Improving a minibinder against the molybdopterin synthase catalytic subunit

The starting design is a 93-residue minibinder that lays one helix, with nearby loops and a strand, against the molybdopterin synthase catalytic subunit of Halopseudomonas bauzanensis. All structures and binding effects here come from computation rather than measurement.

Target sequence: MLHLTHEPIDIQALLALDRYPECGGLALFVGTVRNHHQGMSVESLSYTAYAPLATKRIADIENDACRRFGLSYCRVVHRLGSLRIGDVAIACVVRSGHRAEAFEACRHVVDEVKHQAPIWKEEHYTDGSSAYVQGCCIRPDAHRDTCDGDHP

Starting binder sequence: GKKKLKKVDILISVRKVGDKYQLAVYQDKDSEVVLPLSNPPAKDEDPDYLLLYVEENLDEEEARNFAEFLKEFMKIIARKKGIEADVTIEYVE

Backbone model:
């Protein structure tokens, strides 16, 4: 399964439930497109990436998380192109011996991908405005109230 | 005027740092219309340039190819805002 896709993310395949019998922990994060963001109503959005570097950064983050948290499996898939409300933009699956490290690793991996991968989204708002951000919701200066709290 | 598109100068700097390369994207401060590519520290602003994006620890080919991608991407972003971007890639020793 590739790290980047223009197709809907296959969550069922990503889970790989028929593998890793040594693991009692599985954590899944699914990021979906919301109908609003930072007080703005979202009409649509699209994701653009520099695929060679994004793939490398995601793979490095997965490998580091496997070493750091002792995971048997870690996979992130990010969707690119045009997305509608409710579409899955990103999914992360982690398999570990026990649930504690699965939850910790899953959160860590998603945070690192949002910070490090060169993936940008353009949000189109219902008032006709739009913004480009790197996985983080950076608003024009008039709408700063939510991005201040978004720390890695 | 409105008959003439405002121009923005974008500098993509590729600099060797040890055995790796750093890529940084700057904009001149003559325009307030900027799409942030990341969350750079606001306090490190150059008096003449705004830092839009930085990437570290690139191989040479990665840095060259990424710079060419960003050159076209910045033009697209600017054009969507009615601005003409003059993008220059500079290789710095």
């Amino acid at each position: 399964m590739l790290h980047l896709t223009h197709e809907p993310i296959d969550i069922q395949a990503l889970l790989a439930l028929d593998r890793y019998p040594e693991c009692g922990g599985l954590a899944l994060f699914v990021g979906t497109v919301r109908n609003h963001h930072q007080g703005m109503s979202v009409e649509s959005l699209s994701y653009t990436a520099y695929a060679p570097l994004a793939t490398k950064r995601i793979a490095d983050i997965e490998n580091d998380a496997c070493r750091r948290f002792g995971l048997s499996y870690c996979r992130v898939v990010h969707r690119l192109g045009s997305l509608r409300i409710g579409d899955v933009a990103i999914a992360c699956v982690v398999r570990s011996g026990h649930r504690a490290e699965a939850f910790e690793a899953c959160r860590h991996v998603v945070d690192e991908v949002k910070h490090q991968a060169p993936i940008w989204k353009e949000e189109h708002y219902t008032d006709g405005s739009s913004a480009y951000v790197q996985g983080c919701c950076i608003r024009p200066d008039a709408h700063r109230d939510t991005c201040d709290g978004d720390h890695p | 005027g409105k008959k003439k598109l405002k121009k923005v100068d974008i500098l993509i700097s590729v600099r060797k740092v040890g055995d790796k390369y750093q890529l940084a994207v700057y904009q001149d401060k003559d325009s307030e219309v900027v799409l942030p590519l990341s969350n750079p520290p606001a306090k490190d602003e150059d008096p003449d340039y705004l830092l839009l994006y930085v990437e570290e620890n690139l191989d040479e080919e990665e840095a060259r190819n990424f710079a060419e991608f960003l050159k076209e991407f910045m033009k697209i972003i600017a054009r969507k805002k009615g601005i003409e971007a003059d993008v220059t890639i500079e290789y710095v020793e």

The binder's helix presents Phe66, Phe69, Leu70 and Phe73 to a patch formed by the target's Thr48, Tyr50, Leu53, Trp120 and Tyr132. Binder Leu37 and Tyr53 also touch target Trp120. Around this hydrophobic center, binder Glu55, Glu62 and Lys80 form salt bridges with target Arg57, Lys56 and Glu122, respectively. Each round mutates the parent, meaning the best design so far.

Round 1. With aspartate in place of Glu56, serine in place of Asp59 and methionine in place of Phe69, the binder is predicted to fall far short of the parent. Asp56 keeps the backbone hydrogen bond to target Arg57, while Ser59 gives up a faint contact with target Lys56. Met69 still meets target Tyr50 and Trp120, but the pose shifts and binder Tyr53 leaves Trp120. A flexible chain may fit these aromatics less well than a ring does.

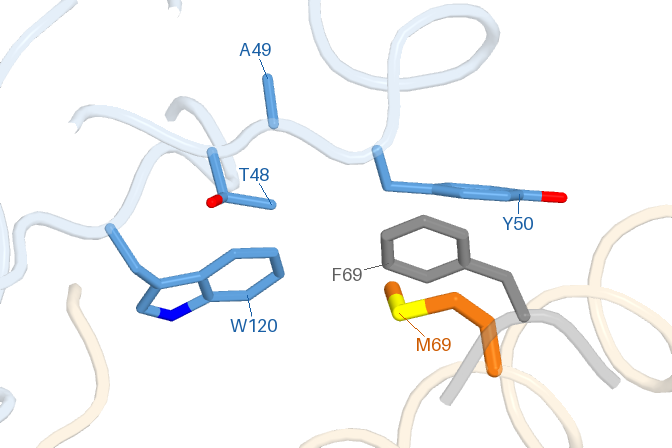
Methionine in place of Phe69 near target Tyr50 and Trp120, with the old side chain gray, the new one orange and target residues blue. Only one of the repeated predictions is pictured each time, with dashes for its possible hydrogen bonds; only those that persist from model to model count as bonds in the text.

Round 2. Next to the parent, a variant with aspartate in place of Glu62, tyrosine in place of Phe69 and glutamine in place of Phe73 is predicted to bind far worse. Asp62 keeps the salt bridge to target Lys56 but no longer packs against it. Tyr69 retains the old contacts and adds a hydrogen bond to the backbone of target Ala49. Polar Gln73, however, loses target Thr48, Trp120 and Tyr132 as the pose shifts, which is the likeliest cost.

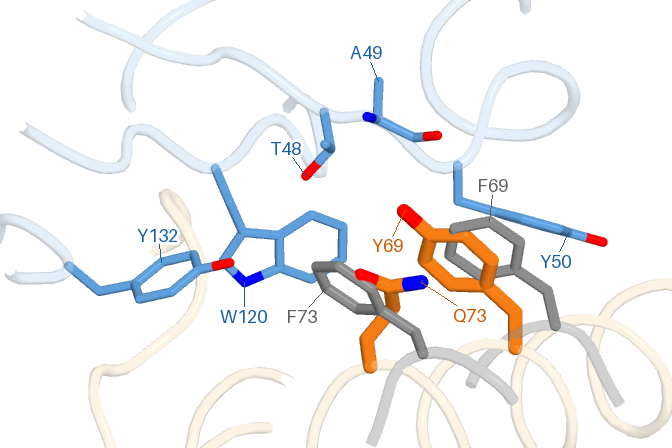
Tyrosine in place of Phe69 and glutamine in place of Phe73, with target Thr48, Ala49, Tyr50, Trp120 and Tyr132.

Round 3. Given glutamine in place of Pro36, serine in place of Phe69 and arginine in place of Lys80, the binder's modelled hold loosens sharply. Loop residue Gln36 only grazes the target, and Arg80 preserves the salt bridge to target Glu122. Little Ser69 reaches target Tyr50 but not Trp120, which also loses binder Leu37 and Tyr53 in the shifted pose. Uncovering that tryptophan probably hurts.

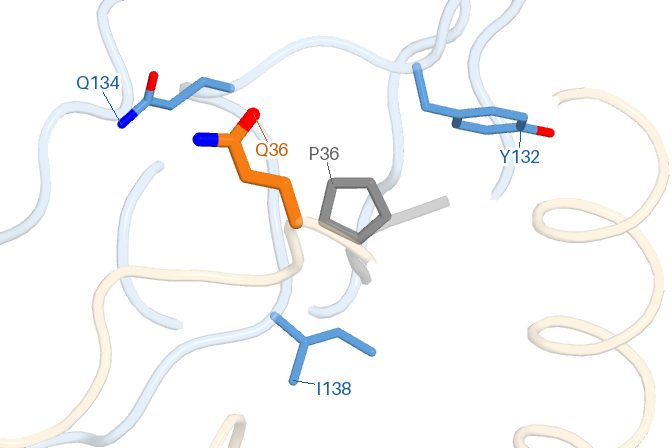
Glutamine in place of Pro36, with target Tyr132, Gln134 and Ile138.

Round 4. With aspartate in place of Leu58 and valine in place of Phe66, the binder is expected to underperform the parent by a wide margin. Both original residues lean on target Leu53, and Phe66 also meets target Tyr50 and Trp120. No reliable pose emerges, so the new contacts are unknown. A charge and a smaller side chain plausibly suit this greasy patch poorly.

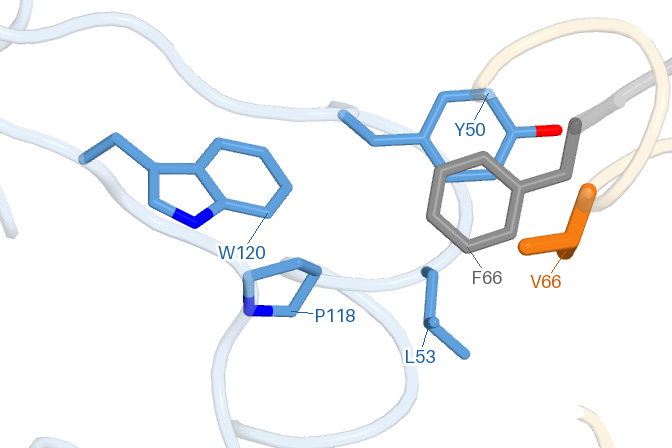
Valine in place of Phe66, with target Tyr50, Leu53, Pro118 and Trp120.

Round 5. If arginine goes in place of Ser38 and leucine in place of Phe66, predicted binding is worse. In a shifted pose, loop residue Arg38 just brushes target Trp120 and Gly135. Leu66 touches only target Tyr50, and binder Glu56 loses its bond to target Arg57. Leucine seems too small to span what phenylalanine covers.

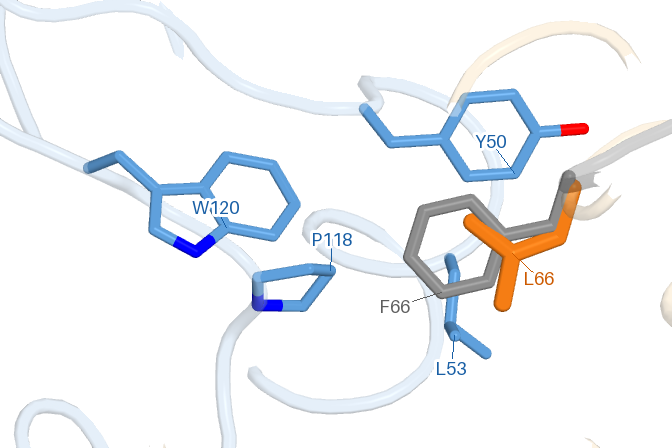
Leucine in place of Phe66, with target Tyr50, Leu53, Pro118 and Trp120.

Round 6. What methionine in place of Leu35, leucine in place of Phe66 and tyrosine in place of Phe73 produce is weaker predicted binding. Loop position 35 has no lasting contact either way. Tyr73 keeps target Thr48 and Trp120 but drops Tyr132. Leu66 again reaches only target Tyr50 and the bond to target Arg57 again disappears, casting suspicion on the mutation shared with the previous round.

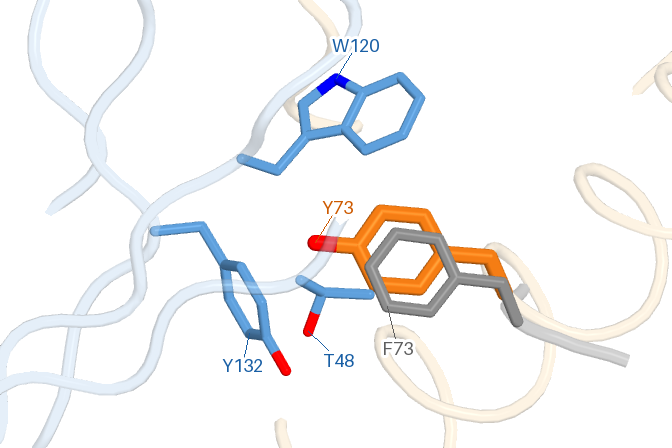
Tyrosine in place of Phe73, with target Thr48, Trp120 and Tyr132.

Round 7. Assessed with glutamine in place of Leu37 and phenylalanine in place of Glu55, the binder is predicted to outperform the parent. Gln37 gives up packing and a backbone hydrogen bond with target Trp120. On the strand, position 55 trades target Leu53 and the Arg57 salt bridge for packing against target Pro118. As the pose shifts, binder Phe66 also reaches Pro118, and binder Asp59 pairs with target Lys56. Aromatic rings sit well against proline, which may explain the gain. Both mutations carry forward into the new parent.

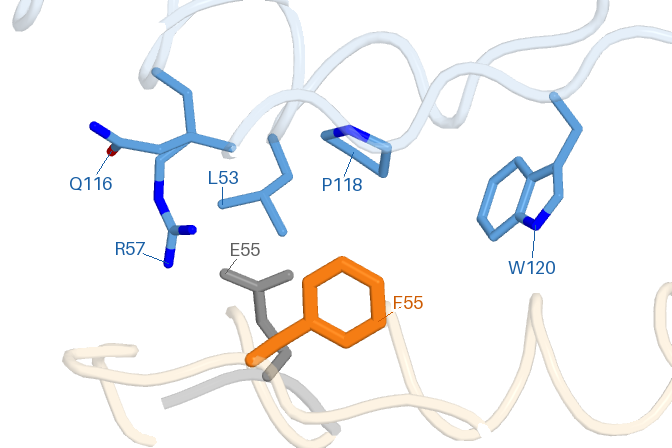
Phenylalanine in place of Glu55, with target Leu53, Arg57, Pro118 and Trp120.

Round 8. Compared with this parent, a variant with arginine in place of Ser38, glutamate in place of Asn39 and leucine in place of Phe66 is predicted to bind worse. The two loop residues gain contacts with target Cys136, Cys137 and Arg139. Leu66 lets go of target Leu53, Pro118 and Trp120, and the peripheral gains apparently cannot compensate.

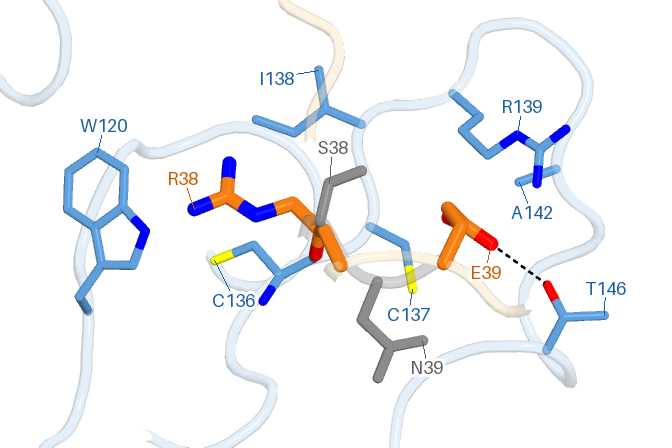
Glutamate in place of Asn39 and arginine in place of Ser38, with target Trp120, Cys136, Cys137 and Arg139.

Round 9. Once glutamate is in place of Gln37 and valine in place of Phe69, the computed hold is much looser. Position 37 skims target Gln134 before and after. Val69 keeps target Tyr50 but, like serine earlier, misses Trp120. Hydrophobic character without reach appears insufficient here, though the added charge could contribute.

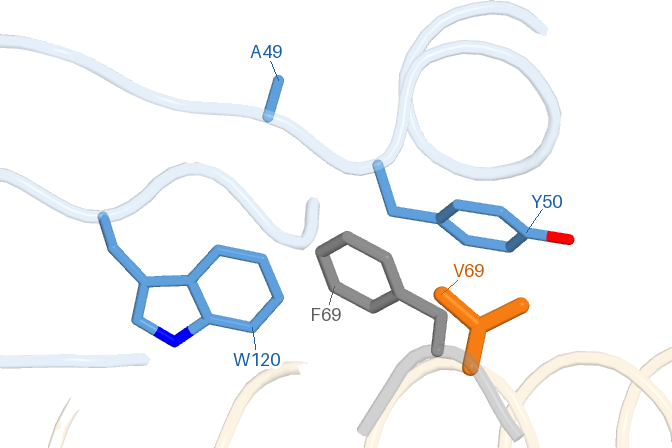
Valine in place of Phe69, with target Ala49, Tyr50 and Trp120.

Round 10. With histidine in place of Pro40 and alanine in place of Ile76, the binder roughly matches the parent in predicted binding. Loop position 40 makes no steady contact in either form, and Ala76 sheds only a slight touch on target Tyr132. Both positions seem marginal to the interface, and the parent stays.

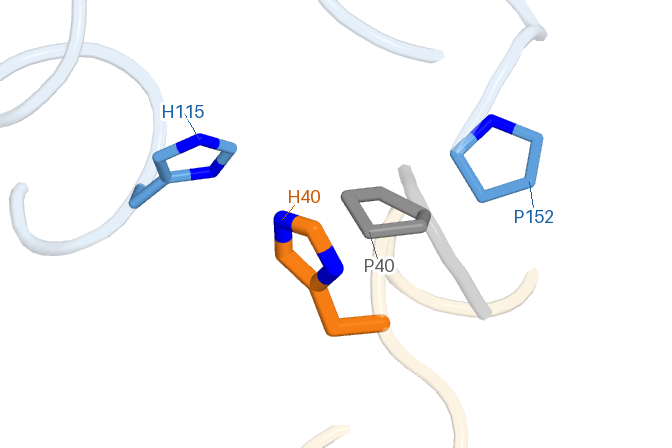
Histidine in place of Pro40 near target His115 and Pro152, with the old binder laid onto the new pose.

Round 11. If glutamate is put in place of Leu58 and tryptophan in place of Phe66, the binder is expected to bind far worse. As in round 4, there is no trustworthy pose to inspect. An acid replaces a hydrophobic partner of target Leu53, and tryptophan may crowd the space phenylalanine fills. The two effects cannot be separated.

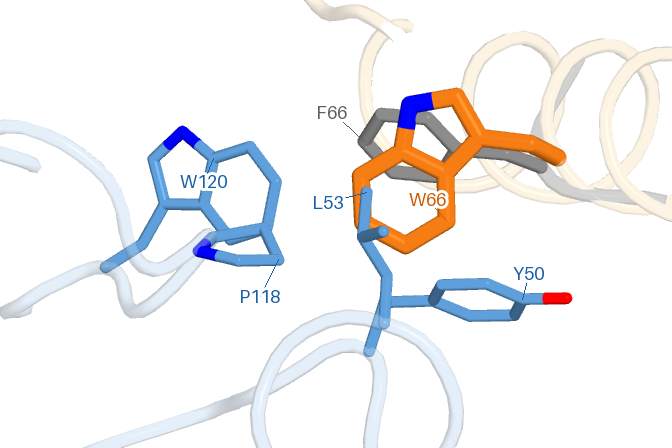
Tryptophan in place of Phe66 near target Tyr50, Leu53, Pro118 and Trp120, with the variant laid onto the earlier design's pose.

Round 12. Leucine in place of Glu56 and tryptophan in place of Phe69 leave predicted binding about the same. The bond to target Arg57 survives, as suits one made through the backbone. Trp69 covers target Tyr50 and Trp120 and extends to Thr48 and Ala49. A larger ring seems to fit, but the extra contacts bring no clear gain, and neither mutation is kept.

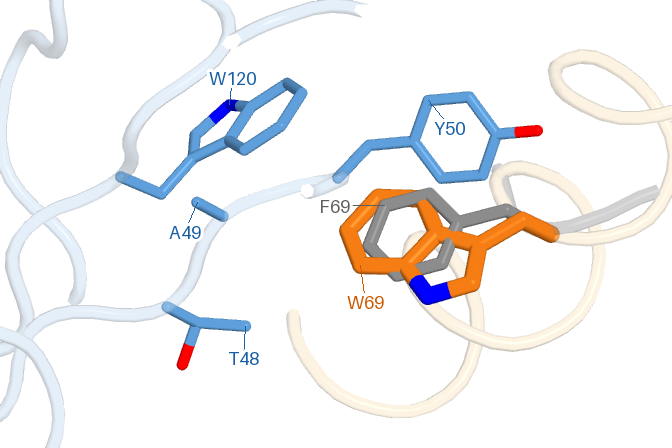
Tryptophan in place of Phe69 near target Thr48, Ala49, Tyr50 and Trp120, with the old binder laid onto the new pose.

Round 13. With aspartate in place of Pro36, leucine in place of Phe55 and threonine in place of Glu56, the binder is modelled to perform like the parent. The pose shifts, and Asp36 swaps packing on target Tyr132 for backbone hydrogen bonds with Tyr132 and Gln134. Leu55 meets target Arg57 and Gln116 instead of Pro118, while Thr56 keeps the Arg57 bond. These exchanges appear to balance, so the parent stands.

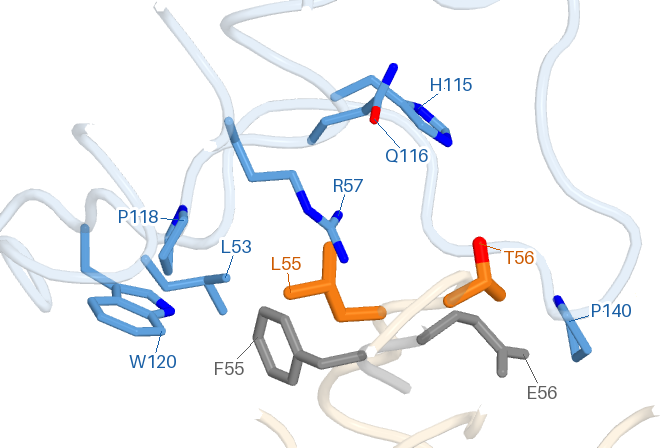
Leucine in place of Phe55 and threonine in place of Glu56, with target Arg57, Gln116 and Pro118.

Round 14. Beside the parent, a variant with leucine in place of Phe66 and lysine in place of Leu70 has far weaker predicted binding. Leu66 once more holds only target Tyr50, and Lys70 nearly loses target Trp120. Binder Leu58 and Asp59 also part from target Leu53 and Lys56. A long, charged side chain beside the hydrophobic center may compound the loss of the ring.

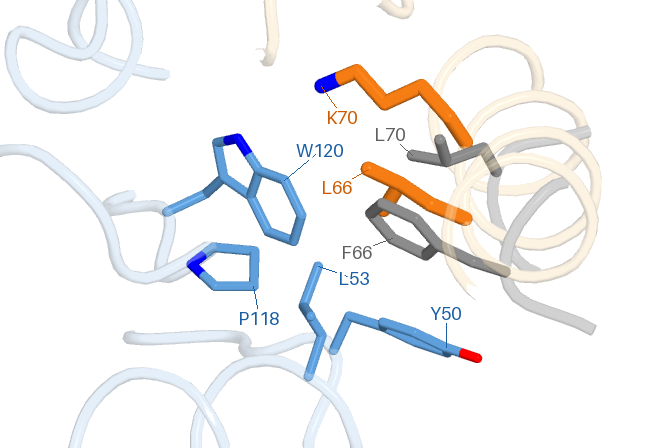
Leucine in place of Phe66 and lysine in place of Leu70, with target Tyr50, Leu53, Pro118 and Trp120.

Round 15. With asparagine in place of Val34, arginine in place of Ser38 and serine in place of Leu70, the binder's predicted hold tightens. Neither loop position made steady contact before. Asn34 now packs against target Ala131 and Tyr132 and hydrogen bonds to the Tyr132 backbone. Arg38 lies on target Trp120 and bonds to the backbones of target Lys114, His115 and Ala117, an arrangement that suits arginine's several hydrogen bond donors. In the shifted pose, the loop's gains seem to outweigh the loss of Leu70's contact with Trp120 and of Lys80's salt bridge. Arginine's earlier appearances came with Leu66 and Leu70, so its value may depend on context. All three mutations are kept.

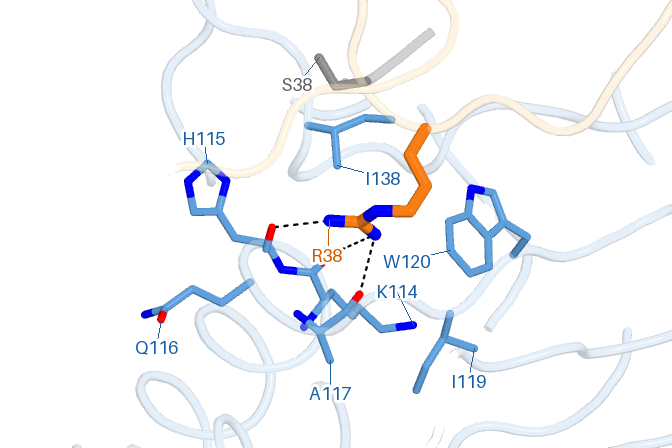
Arginine in place of Ser38, with target Lys114, His115, Ala117 and Trp120.

The round 15 design is the best overall, carrying Asn34, Gln37, Arg38, Phe55 and Ser70. It is predicted to bind far better than the starting design, with a confidently modelled interface.

Final binder sequence: GKKKLKKVDILISVRKVGDKYQLAVYQDKDSEVNLPQRNPPAKDEDPDYLLLYVFENLDEEEARNFAEFSKEFMKIIARKKGIEADVTIEYVE

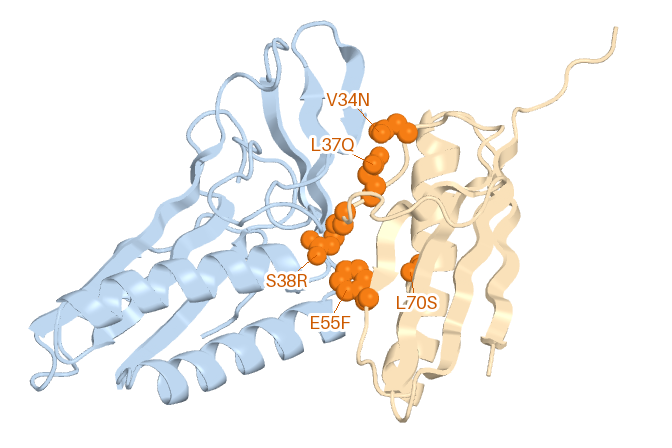
The final complex, with the target pale blue, the binder pale orange and side chains that differ from the start as orange spheres.

The predictions favor a binder that covers target Tyr50, Leu53, Pro118 and Trp120 with hydrophobic side chains, chiefly rings. That means phenylalanine at binder position 66, phenylalanine or tryptophan at 69, phenylalanine at 73, leucine at 58, and phenylalanine or leucine at 55. Around that center, they favor Asn34 and Arg38 bonding to the target's backbone, alongside a small Ser70, and acids at 59 and 62 facing target Lys56. Binder positions 40, 56 and 76 appear more forgiving.

Since every mutation is tested in company, the cautions are inferences. The predictions argue against replacing Phe66, removing the ring at 69 or 73, or placing an acid at 58 or lysine at 70. New contacts at the edge do not rescue any variant that gives up the aromatic center.